# Designing a minibinder against a Helicobacter GP-PDE domain-containing protein

Our target is a GP-PDE domain-containing protein from Helicobacter.

Target sequence: MLILGHPLIPSPRFIFIKNTDDIHSSTNNDIVYFEAHPKNLELAKYCFENSVNFSVVFLLHKTETDIFFLFNAFKPHYYIFKDIKQAITAQSHATNYLLDSKILFSMDLNDTELWEICAKNQIDGVISKDLILLK

Starting binder: GENGEDSEEDKEERERLIEEIKELLEKIIKKLKKKIKELKKSKSEESKKEAKKFELLVPAAKKLMEELEEYDLEDLKIIANMLKDMLANL

Predicted complex (target, then binder):
Amino acid sequence: MLILGHPLIPSPRFIFIKNTDDIHSSTNNDIVYFEAHPKNLELAKYCFENSVNFSVVFLLHKTETDIFFLFNAFKPHYYIFKDIKQAITAQSHATNYLLDSKILFSMDLNDTELWEICAKNQIDGVISKDLILLK
Amino acid sequence: GENGEDSEEDKEERERLIEEIKELLEKIIKKLKKKIKELKKSKSEESKKEAKKFELLVPAAKKLMEELEEYDLEDLKIIANMLKDMLANL
């Protein structure tokens, strides 16, 4: 299981962006990210076409499967979830359908109960909530 | 109500756009099912793995069709444009 944002484990830098101009501050070791929302589909397309590593963050909404359909063509590096039930559902889809993108659950890395749930459900990874500014 | 002609025009454009998106999704689903069937006829493990990647997209497209009323007009315009590109590349 991947662990991103742990102080003792090297991880890429996650950079929140709103538009393509923000990409100028990123490097090849960075991952840009933004909300998984139709308003950001052209941004995702730009990242894909220009080989920019990007991830999308699912905020608290119930339509992750339809949003996944829209973003899947652009091959995000990570799908990041803030709801554990959504992360588990997404992981099941990724595993069963052999998706290349990895599933991350954004959590407090000291939360032992959530850690055990992620491990039990074989989530691809966890990411410190302090790295992902979208709430 | 108190909403003017712009609000009624937005409702009509939204309804037309939803129907357009449903038609696009129906065409996309048909092409996806055809692609899956072709990949499954091949006996190679690579084709079977590729078929699995496409299999999720059918129910995902159907879920999007069911949830169109959750999106505002500007989001629907973006969705329609992306679906036209997707259909052209299938």

Nothing here is measured in a lab: every structure and every outcome is a computed prediction.

## 1. L25Q, A60I, L64H

We evaluate L25Q, A60I and L64H together, and the predicted effect on binding is strongly unfavorable. In the starting binder, our first reference, all three positions pack against target F69, and L64 also reaches target D66 and L70. The candidate has no reliable pose. Polar replacements for two leucines plausibly spoil a greasy patch, so we keep the reference.

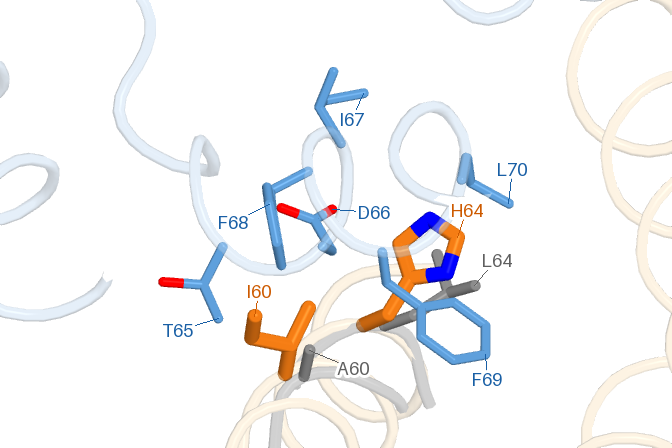
A60I and L64H, laid onto the earlier pose near target D66, F69 and L70, with old side chains gray, new ones orange and target residues blue. Dashes in these pictures mark polar contacts in a single prediction; the text follows the consensus of the predictions, so the two can differ.

## 2. K52E, K63L, L83E

For the K52E, K63L, L83E candidate, we'd expect binding to be far weaker than the reference's. These binder positions originally touch target L98, T65 and F69, respectively, but now the model cannot place the binder with confidence. A carboxylate beside the target's F69 ring is one likely cost.

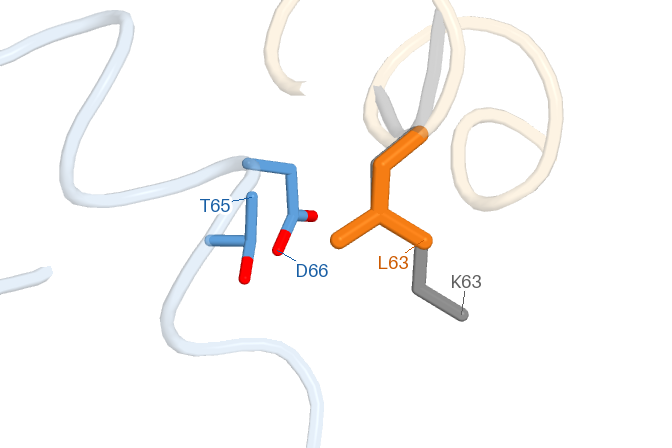
K63L, laid onto the earlier pose beside target T65 and D66.

## 3. K53Q, K63E, Y71H

With K53Q, K63E and Y71H installed, the design is predicted to be a superior binder. Q53 gives up the lysine's salt bridge to target D100 and hydrogen-bonds to the target's L98 backbone, while binder K49 picks up that bridge. E63 turns a packing contact with target T65 into a hydrogen bond. In the binder's loop, H71 keeps the tyrosine's hydrogen bond to target D66 but leaves target P38 and I67.

The added hydrogen bonds may outweigh the lost packing. All three substitutions enter the new reference.

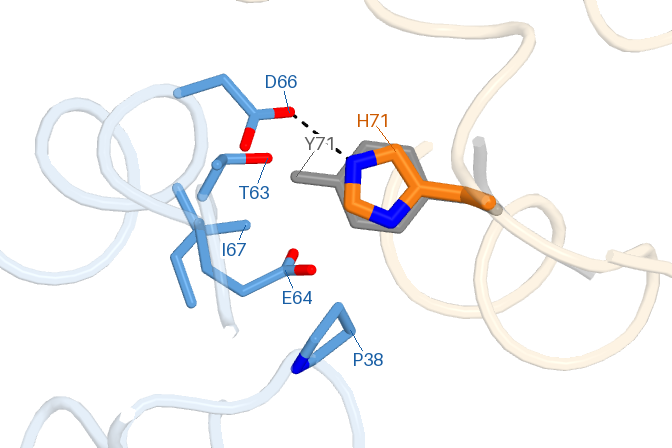
Y71H with target P38, D66 and I67.

## 4. L57Q, I78Y

Assuming the binder acquires L57Q and I78Y, the modelled complex is more stable. On helix 2, L57 packs against target F69 and N72; glutamine stays against F69 and adds a hydrogen bond to its backbone. On helix 3, tyrosine keeps the contact with target P38 and trades target L41 for K39. Aromatic rings often sit well against proline, so either change could help. We carry both forward.

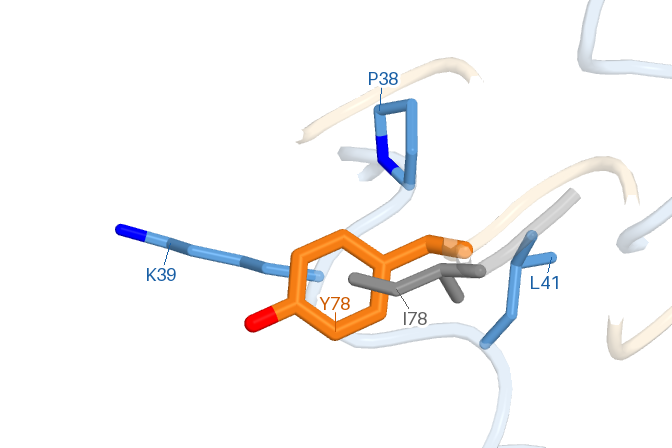
I78Y with target P38, K39 and L41.

## 5. E12A, L64M, E67N

Next we examine E12A, L64M and E67N, and the computed result is a loss relative to the reference. Binder position 12 has no steady target contact either way. M64 keeps the leucine's partners, while N67 only grazes target D66, which the glutamate packs against. Farther along, binder K49, K52 and Q53 lose interactions with target L98, which may account for the decline.

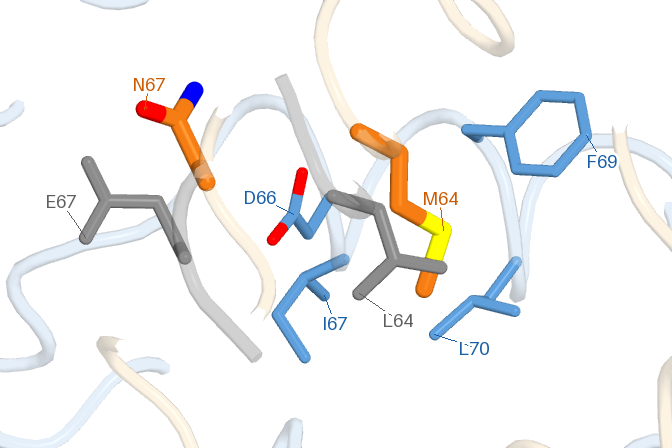
L64M and E67N with target D66, F69 and L70.

## 6. L56F, A61L, E67Q

L56F, A61L and E67Q, applied to the reference, yield a looser predicted binder. F56 keeps the leucine's contacts with target H93, Y97 and L99, and adds target F68 and F69. L61 meets target F69 as alanine does, and Q67 drifts from target D66. But binder L25 and M86 both lose target F69, so the added bulk may simply displace other packing.

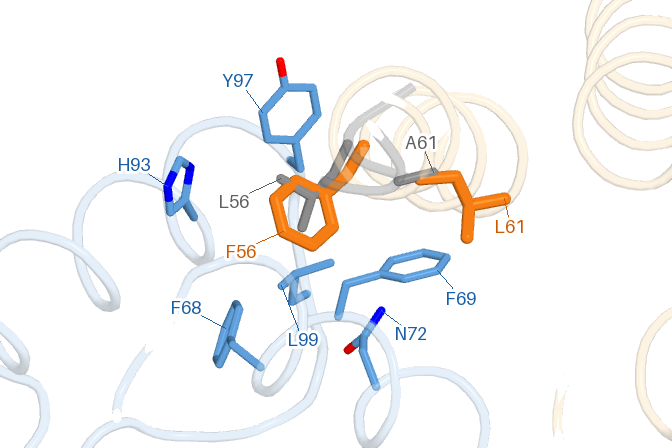
L56F and A61L with target F68, F69, H93, Y97 and L99.

## 7. K52Q, L64I, L83A

For K52Q, L64I and L83A, the computed call on binding is strongly unfavorable, and no dependable pose emerges. In the reference, K52 lies against target Y97 and L98, and both leucines touch target L70. Isoleucine branches close to the backbone and alanine is short, so the pair may cover that hydrophobic surface poorly.

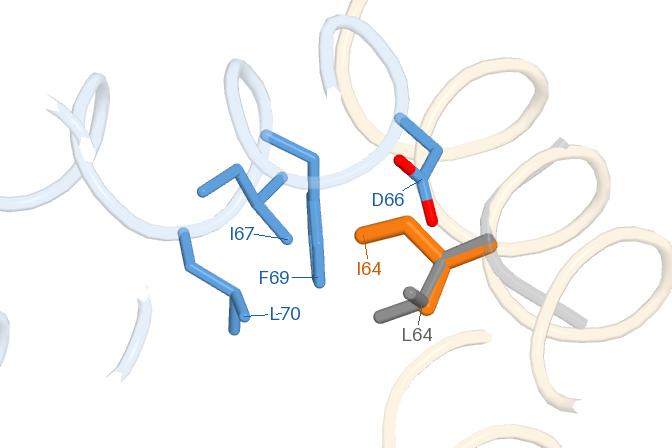
L64I, laid onto the earlier pose near target D66, F69 and L70.

## 8. K52E, L56A, D85A

With K52E, L56A and D85A, we'd expect much weaker binding than the reference's. The placement is too uncertain to read, so consider what is removed: lysine against target Y97 and L98, leucine against target H93, Y97 and L99, and a salt bridge to target K45. Any of these losses could matter.

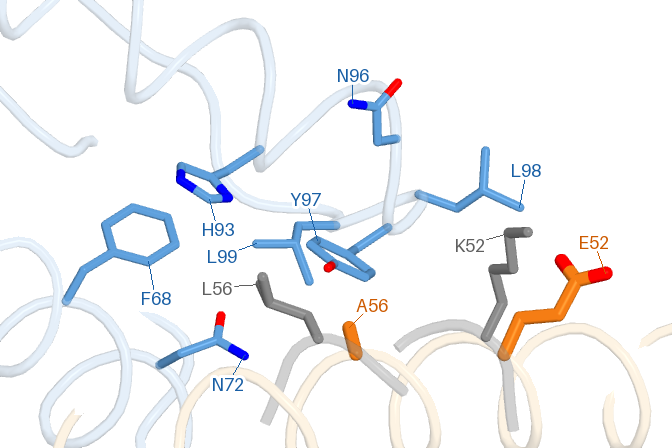
L56A and K52E with target H93, Y97, L98 and L99.

## 9. K49P, L56M, L64F

Once K49P, L56M and L64F are in place, the design is predicted to be a far inferior binder. Proline cannot keep the lysine's salt bridge to target D100, only brushes target L98, and may distort helix 2. M56 loses target H93. F64 retains target D66 and L70 but loses F69, so a larger side chain need not pack more.

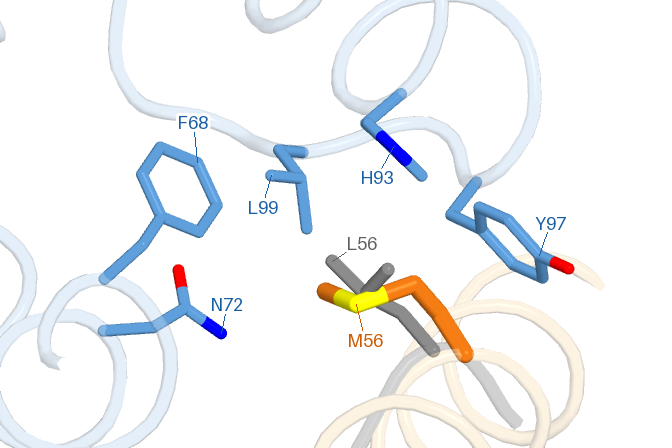
L56M with target H93, Y97 and L99.

## 10. D75T, I79L, M82V

If the binder takes on D75T, I79L and M82V, we predict a much less stable complex, with no trustworthy pose. All three sit on helix 3. In the reference, D75 and I79 meet target P38, I79 also meets target L70, and M82 spans target L41, E42, K45 and F74. Valine probably lacks that reach, although its neighbors change too.

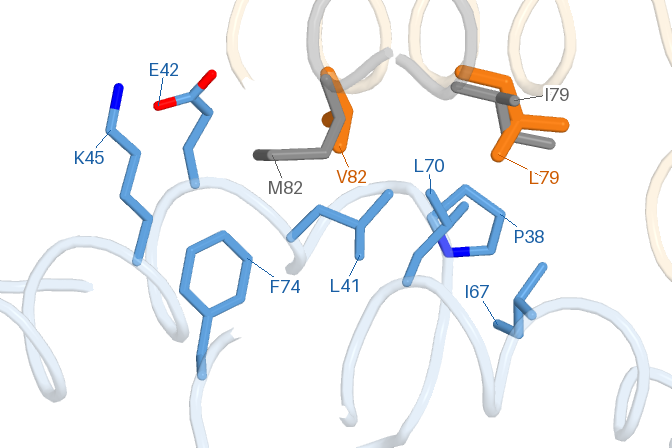
M82V and I79L, laid onto the earlier pose near target P38, L41, L70 and F74.

## 11. L64M, D75E, L83Q

Turning to L64M, D75E and L83Q, we find a large predicted loss in binding. M64 slips off target F69, and Q83 scarcely reaches target L70, where leucine packs. E75 adds a hydrogen bond to target H37 but brings its negative charge near target E64. Repulsion and thinner hydrophobic packing may together outweigh the new bond.

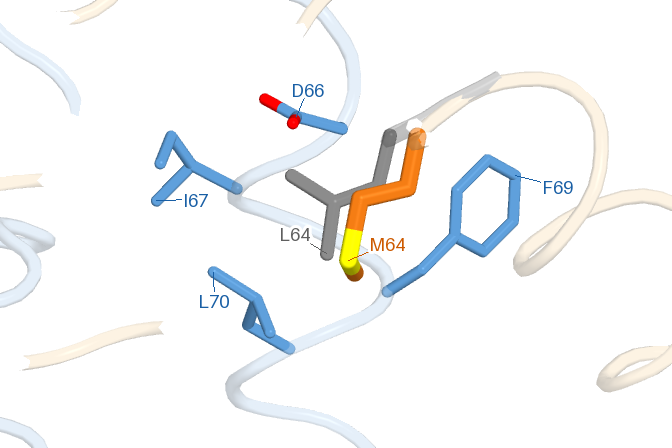
L64M with target D66, F69 and L70.

## 12. L64M, M82F

L64M and M82F together yield a looser binder in the model. F82 keeps target L41 and F74, and exchanges target E42 and K45 for L70 and A73, a chemically reasonable setting for a ring. Meanwhile, binder M64 and L25 both lose target F69, which could be the cost.

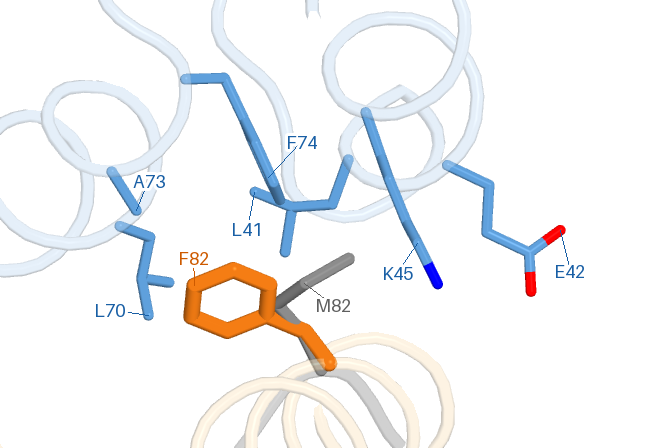
M82F with target L41, L70, A73 and F74.

## 13. E55M, L64M, M82F

We evaluate the same L64M and M82F pair with E55M added, and the prediction is unfavorable. Binder E55 rests against target Y97, whereas methionine finds no steady partner. F82 again meets target L41, L70 and F74. This time M64 keeps target F69, so losing that contact cannot explain both results.

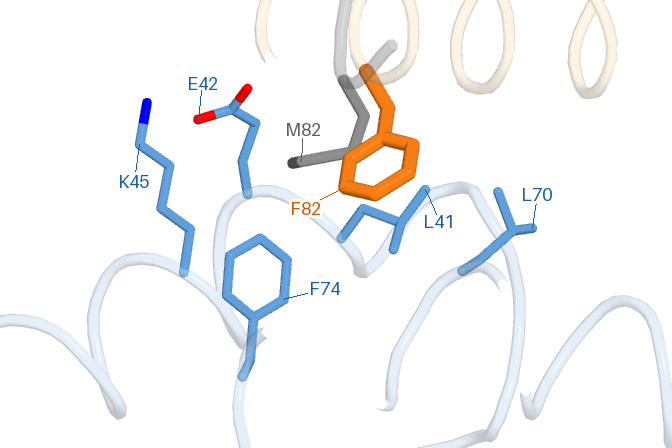
M82F with target L41, L70 and F74.

## 14. L56I, Y78Q, M82E

For L56I, Y78Q and M82E, expected binding is far below the reference's. I56 keeps the leucine's partners. Q78 holds target P38 but loses K39, and E82 retains only target F74. Putting a charge against that ring while surrendering target L41 looks costly.

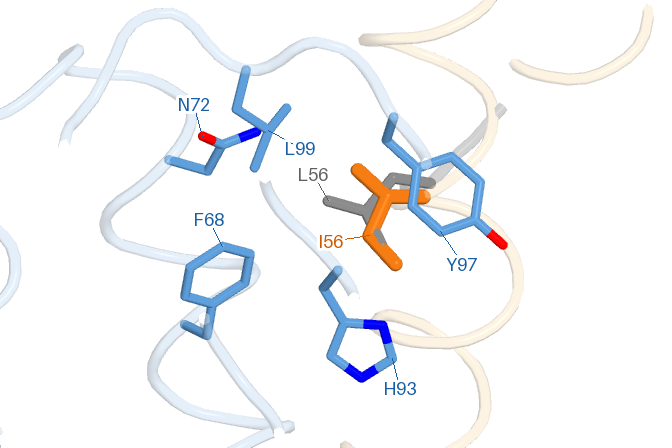
L56I with target H93, Y97 and L99.

## 15. A60L, E67N, M82F

With A60L, E67N and M82F installed, we predict a superior binder, and the pose shifts. Where alanine touches only target F69, L60 also reaches target T65, F68 and Y97. N67 hydrogen-bonds to target D66, replacing an acid that sits beside another acid. F82 packs against target L41, L70, A73 and F74, and binder D75 gains a hydrogen bond to target H37.

Some interactions with target L98 disappear, but the broader hydrophobic packing may compensate. E67N and M82F both appear in earlier losses, which makes A60L a tempting explanation, though nothing isolates it. All three join the reference.

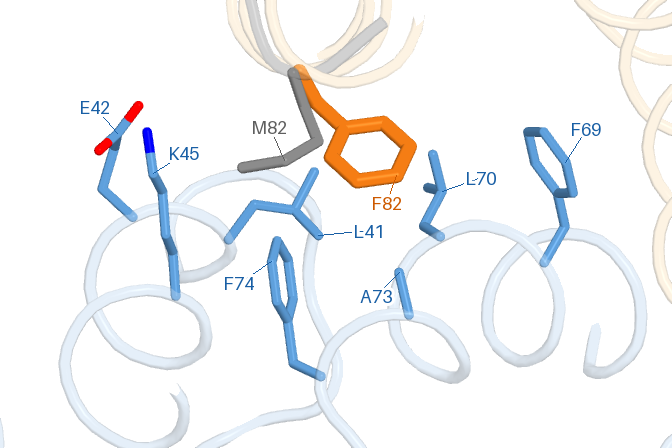
M82F with target L41, L70, A73 and F74.

## 16. E9G, P59M, L64M

Assuming the binder acquires E9G, P59M and L64M, the computed complex is more stable. Position 9 has no steady target contact before or after. M59 touches target Y97 more lightly than proline does, but removing a proline may relax helix 2. M64 keeps target D66 and F69 and recovers L70, while binder K49 and K52 return to target L98.

L64M has accompanied several losses, so its value may depend on its surroundings. This candidate becomes the reference.

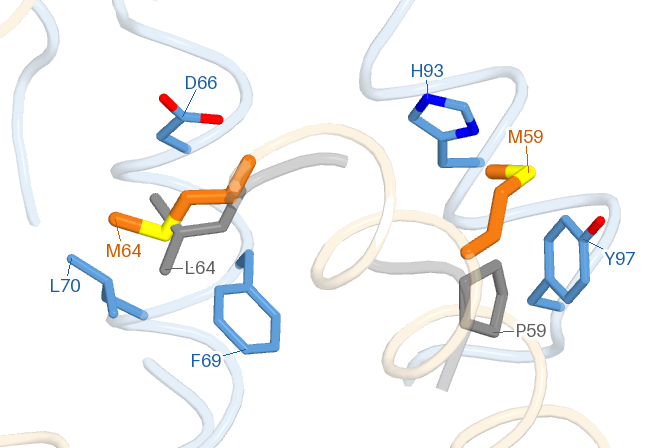
L64M and P59M with target D66, F69, L70, H93 and Y97.

## 17. L56I, L60I, E70R

We examine L56I, L60I and E70R, and the result is a steep predicted loss, without a reliable pose. In the reference, L56 meets target H93, Y97 and L99, and L60 meets target F68 and F69. Isoleucine may fit these sites poorly. Binder E70 forms a salt bridge with target K62, so arginine would swap attraction for repulsion.

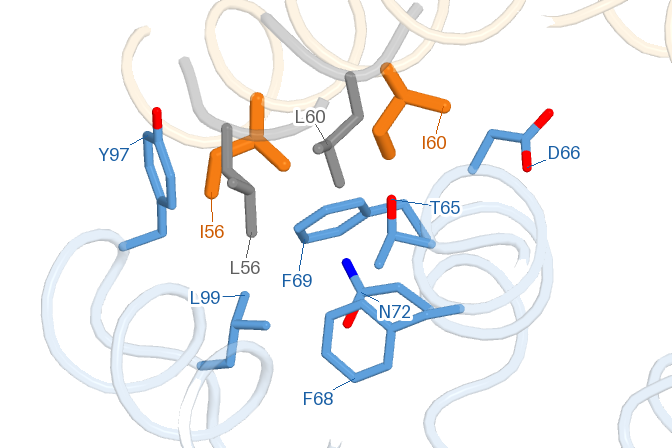
L56I and L60I with target F68, F69, Y97 and L99.

## 18. K49E, Y78F, L83I

K49E, Y78F and L83I yield a much looser predicted binder. F78 keeps the tyrosine's contacts with target P38 and K39, and I83 packs against target F69, which leucine only grazes. The clearest suspect is E49: a salt bridge to target D100 becomes a meeting of like charges, and binder K52 and Q53 also let go of target L98.

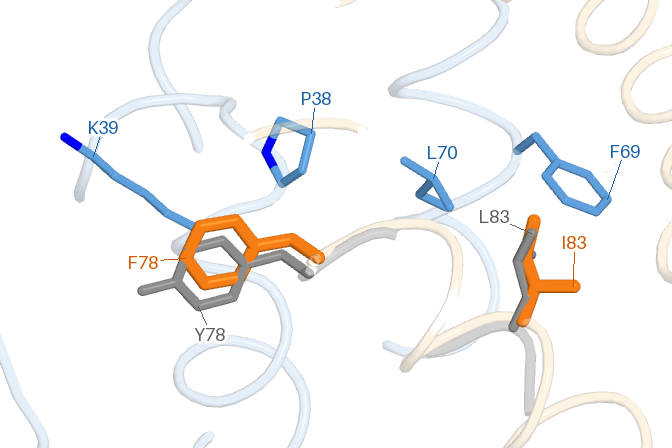
Y78F and L83I with target P38, K39, F69 and L70.

## 19. Q57F, A61T, L83K

For Q57F, A61T and L83K, the predicted effect is strongly unfavorable, and the binder adopts a different pose. F57 packs against target D66, F69 and L70, but cannot make the glutamine's hydrogen bonds to target N72 and the F69 backbone. T61 leaves target F69, and K83, replacing a leucine near target F69 and L70, pairs with target D66. The new contacts apparently do not repay what is lost.

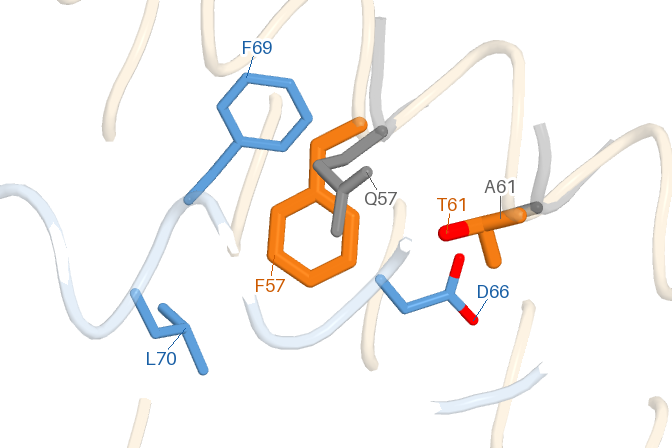
Q57F and A61T with target D66, F69 and L70, the old binder laid onto the new pose.

## What the target wants

The best design is candidate 16, with a confidently modelled interface and far better predicted binding than the start. It carries E9G, K53Q, L57Q, P59M, A60L, K63E, L64M, E67N, Y71H, I78Y and M82F.

Final binder: GENGEDSEGDKEERERLIEEIKELLEKIIKKLKKKIKELKKSKSEESKKEAKQFELQVMLAKEMMENLEEHDLEDLKYIANFLKDMLANL

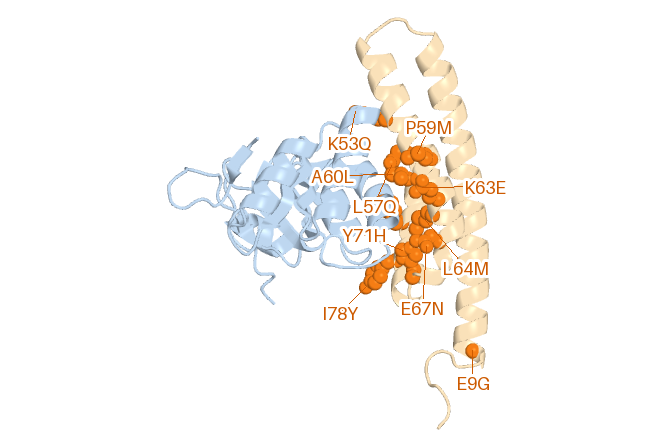
The final complex, target pale blue and binder pale orange, with side chains that differ from the start as orange spheres.

Because substitutions come in groups, our preferences are inferences. The predictions favor hydrophobic cover over target F68, F69 and L70, supplied by binder L25, L60, A61, M64, I79 and M86. They favor leucine at binder position 56, against target H93, Y97 and L99. On helix 3, the best design places Y78 against target P38 and K39, and F82 against target L41, L70 and F74.

Around that packing, they favor matched polar partners. Binder Q53 and Q57 hydrogen-bond to the target's backbone, N67 and H71 to target D66, and D75 to target H37. Binder K49, E70 and D85 pair with target D100, K62 and K45, respectively.

The predictions argue against reversing the charges at binder positions 49 and 70, putting proline in helix 2, using isoleucine at 56, 60 or 64, or making 82 small or charged. Every candidate that replaces binder K52, L56 or L83 fares worse, so the predictions favor leaving those residues in place.